# Tuning an antibody against an aphid nucleoplasmin-like protein

The target is a nucleoplasmin-like domain-containing protein from Aphidinae.

Target sequence: MDSLKLTLTTQTGVQFISIGDLTVDRAYPILKMVNKDTQYGRAIICTLEADEGTHLEAYLPKSVQLEDDEIFEFNARTNKNLKLIYKGQWRRAFNITFE

Starting antibody Fv, numbered sequentially along each chain: VH: EVQLVQSGAEVKKPGASVKVSCKASGYDSKRKSMHWVRQAPGQGLEWIGGIYRLLNATIYRRKFQGRVTMTADTSTSTVYMELSSLRSEDTAVYYCARPNALRFPYWGQGTLVTVSS VL: DVQVTQSPSSLSASVGDRVTITCRSSQSTESDGGNNILSWYLHKPGKAPQLLIYEATKRQSGVPDRFSGSGSGTDFTLTISSLQPEDFATYYCMQYWKDLYTFGQGTKVEIK

Folding the sequences together gives this model.
């Protein structure tokens, strides 16, 4: 594979991840959100803070919807104070909460 | 179109509290943020603070910290601003304003609060 | 706290005049994300404020072409190219900076 590609991705400090691969019950600060129009409908990509300044990007479930102005206002705040918590998979859905 | 309707004028004595309401009409706006701005007689506009209804988070200008509380009714499109320990200097018209991307295109009609002995 | 100072504090003008109002902020917002957000408002007694210009240069929908905004960093200008009778009012700039909104002290435009 692709050790150079992996090395470059690690050096940027940003990794794309499935919600299901997050650590269960760990609170991840949400650093920003972006609405994305996909072939499967509109979805939110969130940027999460992980260990040692590493950032993770993940799609939120499509049931989570925010308008563009809500996202703009969230991204502009200095004190965001919002965290994503993965609670495990139930049936075929990723159970998440926010605090 | 967003319309913001505020509660009526209030007359209060020094030391009392006042609670002003702002109800948004139209499409479901119970998630939207709301900010409060006042103007005392002969003075300019002064931002007081805001509430993010979706996150129930508040931000207040320092001079009002400790005297102002902003709340939202999660079952309606109504936001409240309560200002306590009123002084004569708090006599002003109080406006609610709906933000859009860090600017205020929508305003309530204003609520006159008069604080007099 | 950010200090936002408008100049002049008041002016007298006639219908048809070109009017220029300046806004100076104590804080430049050339950080990531373009947080130097400045807007201009018109305010008449007994009415709610009206948004004219946002993001320093963009005209709000329904606002006449005679209103324009310019500037960046710490210095911003509102220009009214040909003053109309309905433009006699007090004008405010407002800056967003790190969660806070700060209005300038206002500029009163009066009939000469």
């Amino acid at each position: 594979m692709d050790s150079l590609k992996l090395t470059l991705t690690t050096q940027t400090g940003v990794q794309f991840i499935s919600i299901g691969d997050l650590t269960v019950d760990r609170a991840y600060p949400i650093l920003k959100m972006v609405n994305k129009d996909t072939q499967y409908g509109r979805a939110i990509i969130c940027t999460l803070e992980a260990d040692e300044g590493t950032h993770l990007e993940a799609y939120l479930p499509k049931s989570v919807q925010l308008e563009d102005d809500e996202i703009f206002e969230f991204n502009a705040r200095t004190n965001k104070n919002l965290k994503l918590i993965y609670k495990g998979q139930w049936r075929r859905a990723f159970n998440i909460t926010f605090e | 179109e967003v319309q913001l309707v505020q509660s009526g004028a209030e007359v209060k004595k020094p030391g009392a509290s006042v609670k002003v309401s702002c109800k948004a009409s139209g499409y479901d706006s119970k998630r939207k943020s709301m900010h409060w701005v006042r103007q005392a007689p002969g003075q300019g506009l002064e931002w007081i603070g805001g509430i993010y209804r979706l996150l129930n988070a508040t931000i207040y200008r320092r001079k009002f910290q400790g005297r102002v509380t902003m709340t939202a009714d999660t079952s309606t499109s109504t936001v409240y601003m309560e200002l306590s320990s009123l002084r004569s200097e708090d006599t002003a018209v109080y406006y609610c304003a709906r933000p859009n991307a860090l600017r205020f295109p929508y305003w309530g009609q204003g609520t006159l609060v008069t604080v007099s002995s | 706290d950010v200090q936002v100072t408008q100049s002049p504090s008041s002016l007298s003008a006639s219908v048809g005049d070109r009017v220029t109002i300046t806004c100076r902020s104590s804080q430049s917002t050339e950080s990531d994300g373009g947080n130097n957000i400045l807007s201009w408002y018109l305010h008449k007694p007994g009415k709610a404020p009206q948004l004219l210009i946002y993001e320093a240069t963009k005209r709000q929908s329904g606002v006449p072409d005679r209103f324009s905004g310019s500037g960046s960093g710490t210095d911003f200008t509102l220009t009214i190219s040909s003053l109309q009778p309905e433009d006699f009012a007090t004008y405010y700039c407002m800056q967003y900076w790190k969660d806070l909104y700060t209005f300038g002290q206002g500029t009163k435009v009066e009939i000469k």

Every structure and outcome here reflects a computed view of the interface rather than a laboratory measurement.

## 1. Heavy Ala101→Val

Does heavy Ala101→Val favour binding or disfavour it? The prediction is that it disfavours it. In the starting design, our first baseline, this CDR-H3 alanine rests against Phe72 on a target helix. The mutant cannot be placed reliably on the target, but one plausible reading is that branched valine needs more room than this spot offers. Alanine stays.

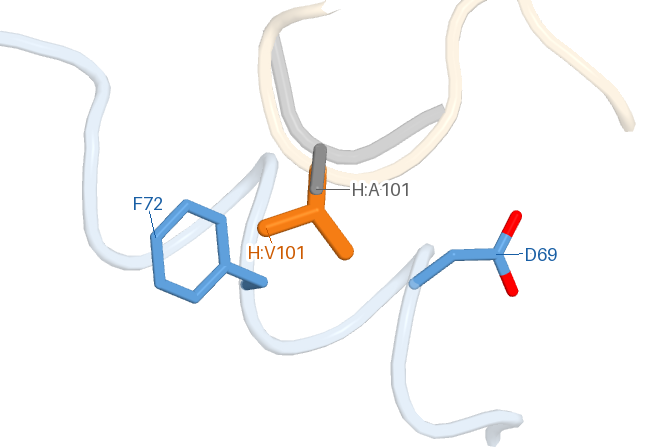
Heavy Ala101→Val, with the old side chain in grey, the new one in orange, and target Asp69 and Phe72 in blue. Dashes in these pictures mark polar contacts in a single prediction; the text follows the consensus of the predictions, so the two can differ.

## 2. Light Asp32→Glu

Does light Asp32→Glu weaken or strengthen the antibody's grip? Neither: the predicted grip is essentially unchanged. This CDR-L1 aspartate has no consistent partner on the target, and glutamate keeps its charge, which may be why the extra length matters little. The mutant's binding geometry is uncertain, and the baseline stands.

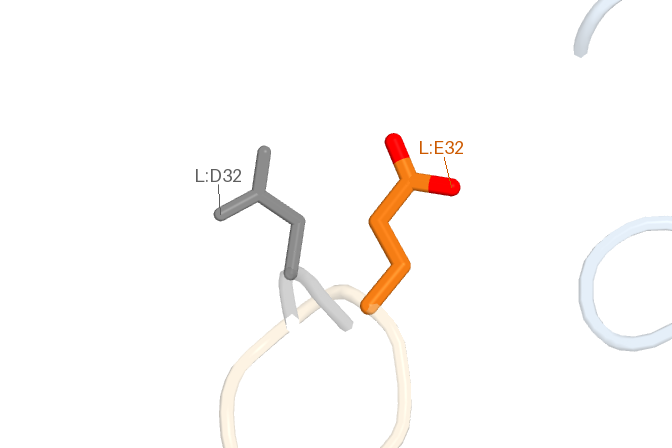
Light Asp32→Glu, with no target residue near enough to show.

## 3. Heavy Leu102→Trp

Might the heavy Leu102→Trp mutant bind more poorly? Yes, poorer binding is expected. The CDR-H3 leucine makes hydrophobic contact with target Phe72 and Ala76, about a helical turn apart. Tryptophan is also hydrophobic, but its rigid double ring may be too bulky here, though there is no dependable structure to confirm this. Leucine is kept.

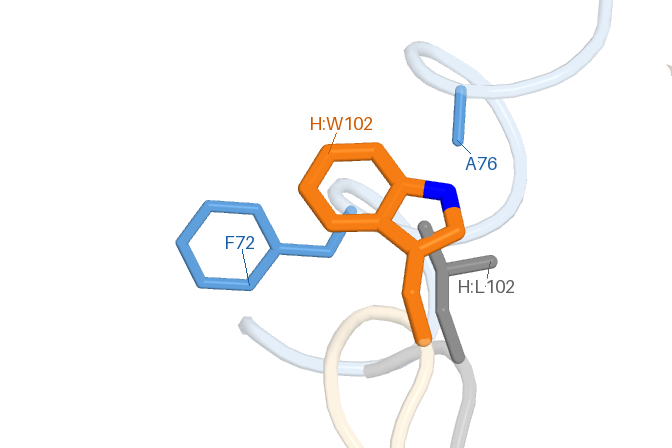
Heavy Leu102→Trp beside target Phe72 and Ala76.

## 4. Heavy Tyr52→Leu

Is it true that heavy Tyr52→Leu would leave binding unaffected? Yes, predicted binding is about the same. The CDR-H2 tyrosine lies against target Glu73 and Arg77. Leucine might cover the carbon stems of those side chains similarly, although its placement is unresolved. The baseline keeps tyrosine.

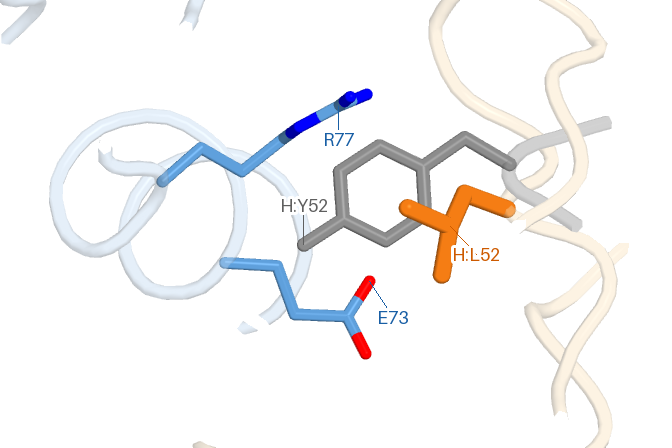
Heavy Tyr52→Leu with target Glu73 and Arg77.

## 5. Light Asp99→Asn

Is light Asp99→Asn favourable or unfavourable for binding? It is predicted to be unfavourable. This CDR-L3 aspartate meets the loop after the target helix, touching Arg77 and Thr78 and hydrogen bonding to the backbone of Thr78 and Asn79. Asparagine has nearly the same shape but gives no well-defined complex. That suggests the charged carboxylate, with both oxygens able to accept hydrogen bonds, is what matters. Aspartate remains.

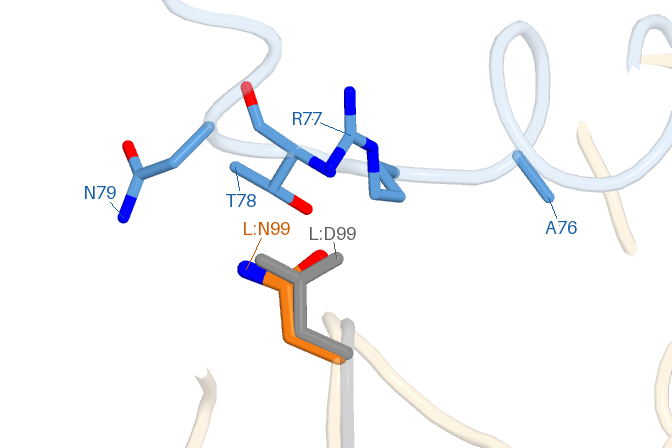
Light Asp99→Asn, overlaid on the baseline pose, with target Ala76 through Asn79.

## 6. Light Tyr96→Arg

Would light Tyr96→Arg loosen or tighten the hold on the target? It loosens the modelled hold. The CDR-L3 tyrosine sits against target Ala76 and hydrogen bonds to its backbone. Where arginine would settle is unclear, but it removes the ring and may bring an unwelcome positive charge near target Arg77. Tyrosine stays.

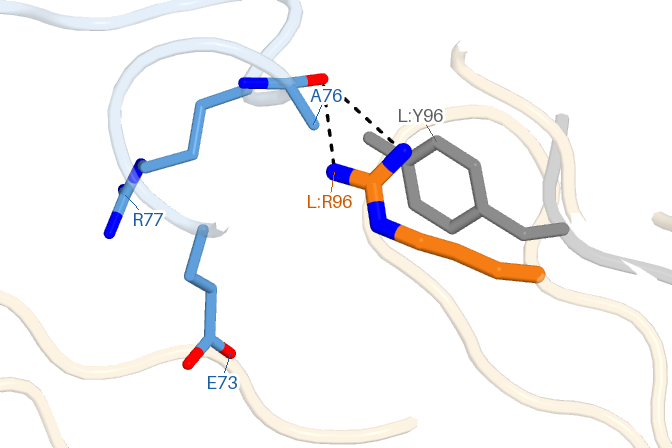
Light Tyr96→Arg near target Glu73, Ala76 and Arg77.

## 7. Heavy Arg31→His + heavy Lys32→Asn + light Asp99→Arg

Should we expect poorer binding from heavy Arg31→His + heavy Lys32→Asn + light Asp99→Arg? Yes, that is the prediction. In CDR-H1, Arg31 forms a salt bridge with target Glu70, and Lys32 pairs with target Glu67 and Asp69. The mutant largely neutralizes both positions and reverses the charge facing the target loop. No reliable arrangement emerges, and no single substitution can be blamed. None is kept.

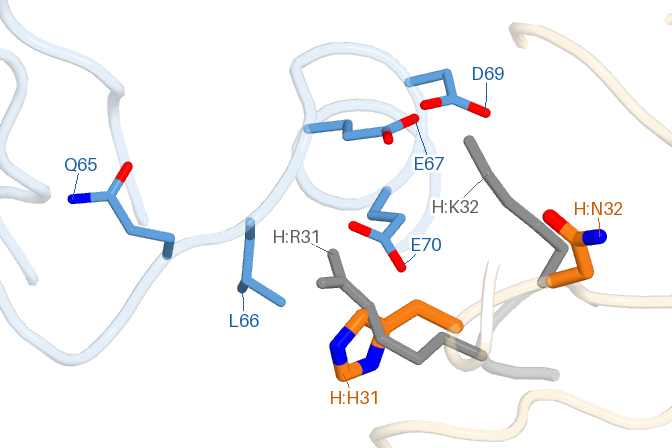
Heavy Arg31→His + heavy Lys32→Asn, overlaid on the baseline pose, near target Glu67, Asp69 and Glu70.

## 8. Light Asn35→Tyr

Would binding be unaffected by light Asn35→Tyr? No, it is predicted to rise. The CDR-L1 asparagine makes no lasting contact, whereas tyrosine reaches target Phe72, Asn75 and Ala76. Its ring probably helps by extending the patch that CDR-H3 already covers. The gain comes even though heavy Asp28 now sits near the similarly charged target Glu67. This mutant becomes the baseline.

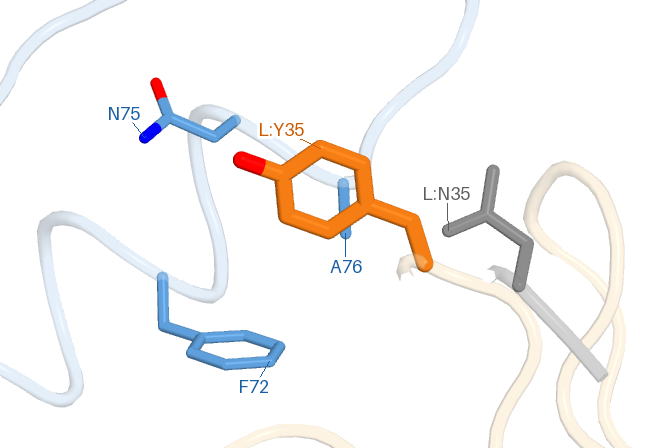
Light Asn35→Tyr with target Phe72, Asn75 and Ala76.

## 9. Light Asp99→Gln

Does light Asp99→Gln help binding or hinder it? It greatly hinders predicted binding. In the current baseline, the aspartate touches target Arg77 and hydrogen bonds to both the backbone and side chain of target Thr78. Glutamine is neutral and longer, and yields no trustworthy pose. Taken with the asparagine result, this points to a need for a short acid, so aspartate stays.

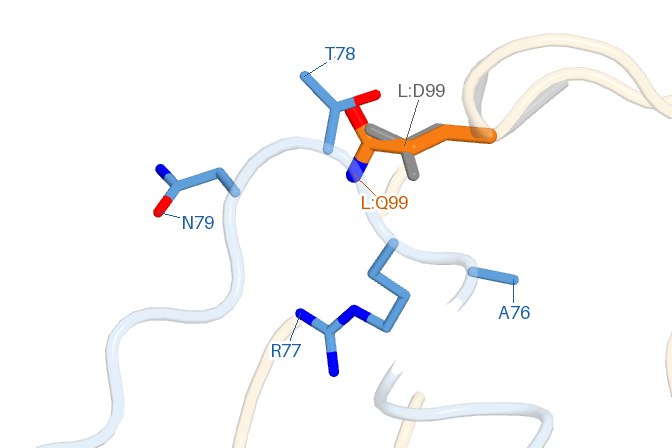
Light Asp99→Gln, overlaid on the baseline pose, with target Ala76 through Asn79.

## 10. Light Tyr96→Gly

Is the grip weaker or stronger with light Tyr96→Gly? The computed grip is far weaker. Glycine has no side chain to reproduce tyrosine's packing and hydrogen bond at target Ala76, and it may also make CDR-L3 floppier. The mutant's position on the target is uncertain, and it is set aside.

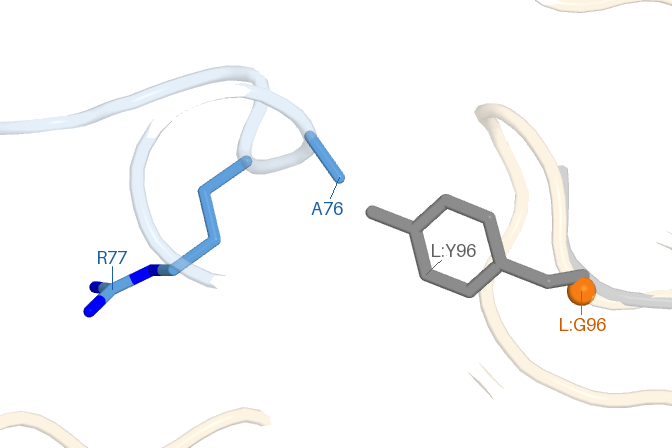
Light Tyr96→Gly, overlaid on the baseline pose, beside target Ala76 and Arg77.

## 11. Heavy His35→Asp + heavy Ala101→Met + light Asp99→Arg

Might heavy His35→Asp + heavy Ala101→Met + light Asp99→Arg make a poorer binder? Yes, much poorer binding is expected. Heavy His35 in CDR-H1 only grazes target Glu73, which an aspartate could repel. Methionine could crowd target Phe72, and arginine removes the carboxylate that bonds to target Thr78. Without a credible structure these remain possibilities, and the baseline is unchanged.

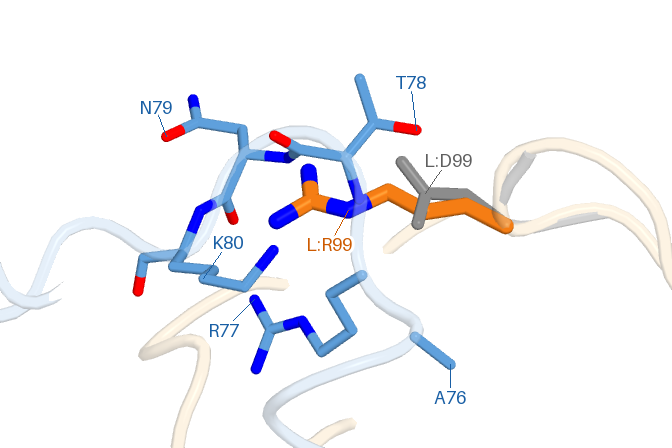
Light Asp99→Arg, overlaid on the baseline pose, with target Ala76 through Lys80.

## 12. Heavy Tyr27→His

Is it true that heavy Tyr27→His makes no difference to binding? Essentially yes, according to the prediction. The CDR-H1 tyrosine has no regular target contact, while histidine hydrogen bonds to target Glu67, and heavy Lys32 gains a salt bridge to target Glu70. These additions bring no clear benefit, perhaps because polar contacts must compete with water. The substitution is not carried forward.

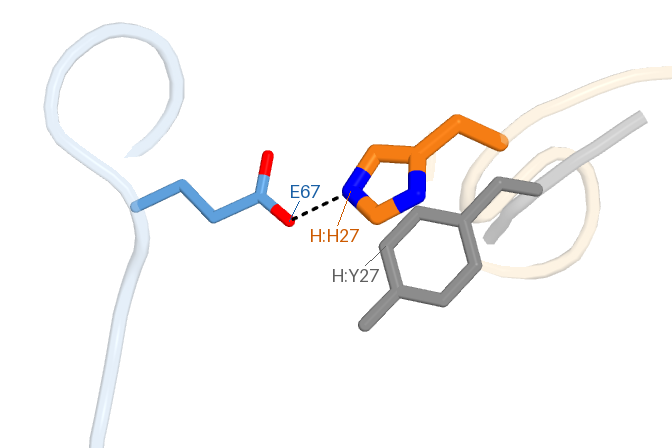
Heavy Tyr27→His beside target Glu67.

## 13. Heavy His35→Phe + heavy Leu102→Tyr + light Tyr96→Phe

Does heavy His35→Phe + heavy Leu102→Tyr + light Tyr96→Phe favour binding or disfavour it? It strongly disfavours modelled binding. Larger rings replace the histidine near target Glu73 and the leucine on target Phe72 and Ala76, while light position 96 loses the hydroxyl that bonds to the target backbone. Crowding and the missing bond could both contribute, but the complex is too uncertain to tell. All three are discarded.

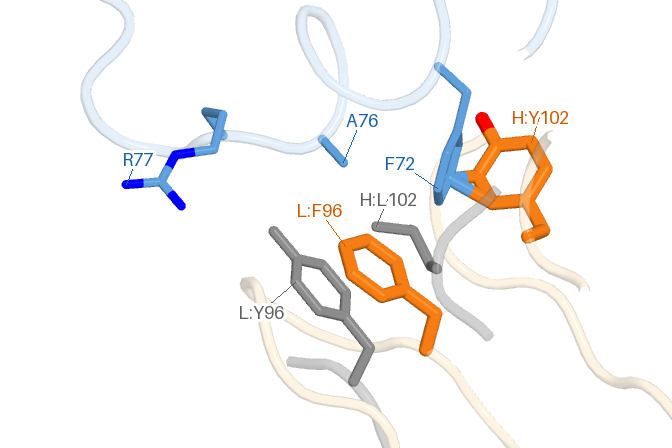
Heavy Leu102→Tyr + light Tyr96→Phe with target Phe72, Ala76 and Arg77.

## 14. Heavy Ile59→Glu

Does heavy Ile59→Glu weaken or strengthen the hold on the target? It strengthens the predicted hold. The CDR-H2 isoleucine has no stable target partner, but glutamate forms a salt bridge with target Arg77. That arginine is already flanked by heavy Tyr52 and light Asp99, which may hold it in place for charge pairing. Heavy Glu59 joins light Tyr35 in the baseline.

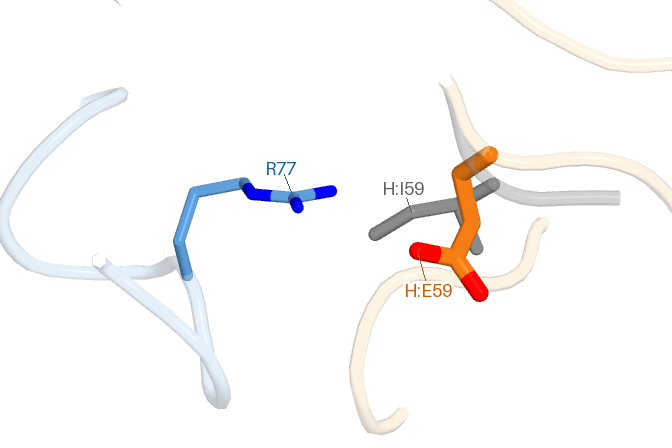
Heavy Ile59→Glu beside target Arg77.

## 15. Heavy Tyr52→Asp + heavy Ala101→Lys + light Tyr96→Met

Could heavy Tyr52→Asp + heavy Ala101→Lys + light Tyr96→Met bind less well than the baseline? Yes, far weaker binding is expected. Aspartate only brushes target Arg77, where tyrosine lay against both it and Glu73. Methionine scarcely reaches target Ala76 and loses the backbone hydrogen bond. Lysine still touches target Phe72, adds contact with target Asp69, and bonds through its backbone to target Glu73.

Elsewhere, heavy Lys32 loses its salt bridge to target Glu67, heavy Leu102 gains contact with target Glu73, and light Asp99 trades a bond to the target Thr78 side chain for one to the Asn79 backbone. The losses apparently outweigh the gains, and the baseline holds.

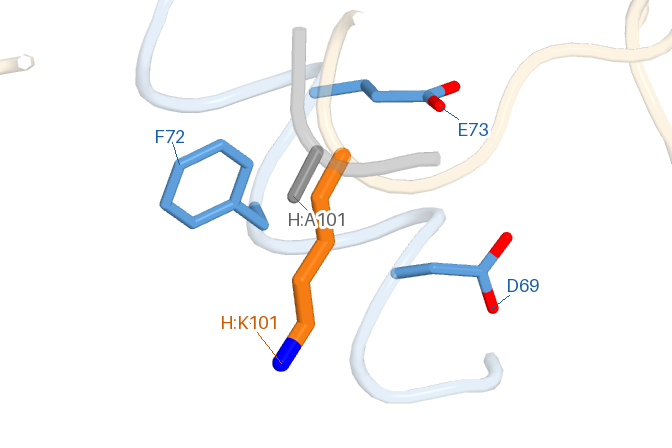
Heavy Ala101→Lys with target Asp69, Phe72 and Glu73.

## 16. Heavy Lys32→Tyr + heavy Tyr52→Arg + heavy Ala101→Ile

Would heavy Lys32→Tyr + heavy Tyr52→Arg + heavy Ala101→Ile leave binding as it is? No, predicted binding drops sharply. No convincing pose is found, so the reasons are inferred. Tyrosine cannot keep the salt bridges to target Glu67 and Asp69, arginine may repel target Arg77, and isoleucine puts a branched side chain by target Phe72, as valine did. The mutant is dropped.

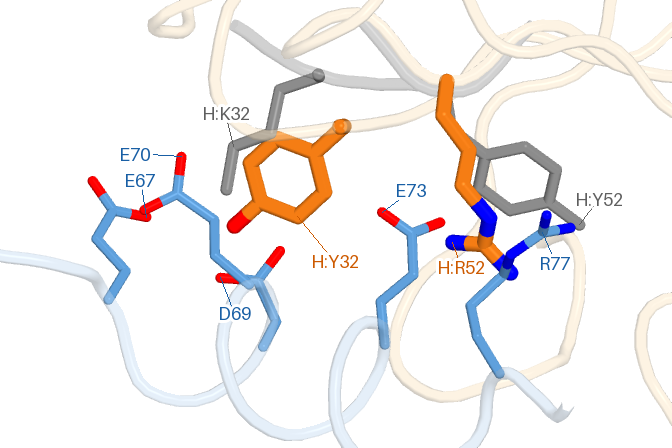
Heavy Tyr52→Arg + heavy Lys32→Tyr, overlaid on the baseline pose, with target Glu67, Asp69, Glu70, Glu73 and Arg77.

## 17. Heavy Lys32→Leu + heavy Leu55→Val + heavy Pro99→Val

Does heavy Lys32→Leu + heavy Leu55→Val + heavy Pro99→Val work for binding or against it? It is predicted to improve binding. Heavy Leu32 gives up lysine's salt bridges and instead lies along target Asp69, Glu70 and Glu73. In CDR-H2, Val55 touches target Asn81 and Leu82, where leucine touched Phe74. In CDR-H3, Val99 only skims target Glu73, as proline did.

The rest of CDR-H1 adjusts too. Heavy Ser29 gains a hydrogen bond to target Glu70, heavy Arg31 settles against target Leu66 and Glu70, and heavy Asp28 is no longer close to target Glu67. Light Tyr96 loses its packing on target Ala76 and light Asp99 its bond to the target Thr78 side chain, though both still bond to the target backbone. A better-seated CDR-H1 may explain the gain, but no substitution can take the credit alone. All three are kept.

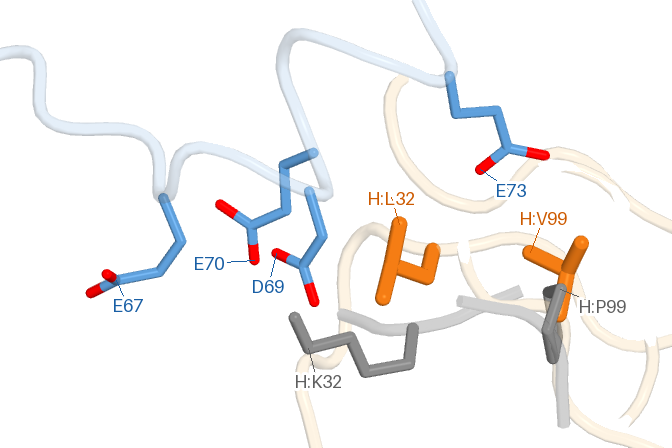
Heavy Lys32→Leu + heavy Pro99→Val with target Glu67, Asp69, Glu70 and Glu73.

## What this target wants from a binder

Mutant 17 is the best design overall, with far better predicted binding than the start. It carries heavy Lys32→Leu + heavy Leu55→Val + heavy Ile59→Glu + heavy Pro99→Val + light Asn35→Tyr.

Final sequence: VH: EVQLVQSGAEVKKPGASVKVSCKASGYDSKRLSMHWVRQAPGQGLEWIGGIYRLVNATEYRRKFQGRVTMTADTSTSTVYMELSSLRSEDTAVYYCARVNALRFPYWGQGTLVTVSS VL: DVQVTQSPSSLSASVGDRVTITCRSSQSTESDGGYNILSWYLHKPGKAPQLLIYEATKRQSGVPDRFSGSGSGTDFTLTISSLQPEDFATYYCMQYWKDLYTFGQGTKVEIK

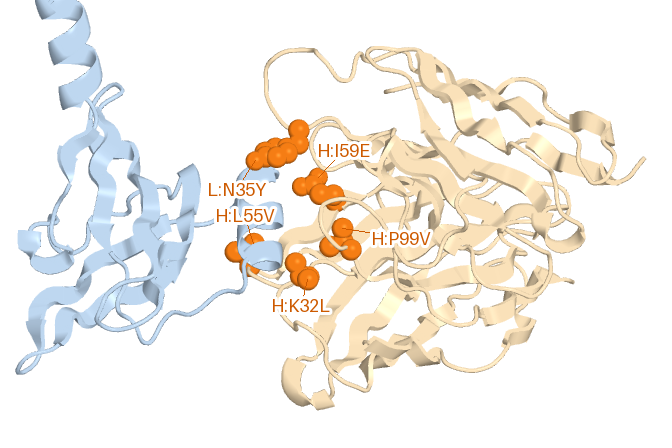
The final complex, with the target in pale blue, the antibody in pale orange, and side chains that differ from the start as orange spheres.

The predictions favour close coverage of target Phe72 and Ala76, using a small residue at heavy 101, leucine at heavy 102 and tyrosine at light 35. Where the target helix gives way to loop, they favour hydrogen bonds to its backbone from light Tyr96 and light Asp99. Target Arg77 is best met by an acid at heavy 59, with tyrosine or leucine acceptable at heavy 52.

The target's acidic stretch does not appear to need every charge matched. In the preferred arrangement, heavy Arg31 pairs with target Glu70, heavy Ser29 and Ser33 hydrogen bond to target Glu70 and Glu73, and heavy Leu32 supplies packing, although that leucine is tested only alongside heavy Val55 and Val99.

The predictions argue against extra bulk at heavy 101 or 102, and against giving up the tyrosine at light 96 or the aspartate at light 99, where even the near-identical asparagine falls short.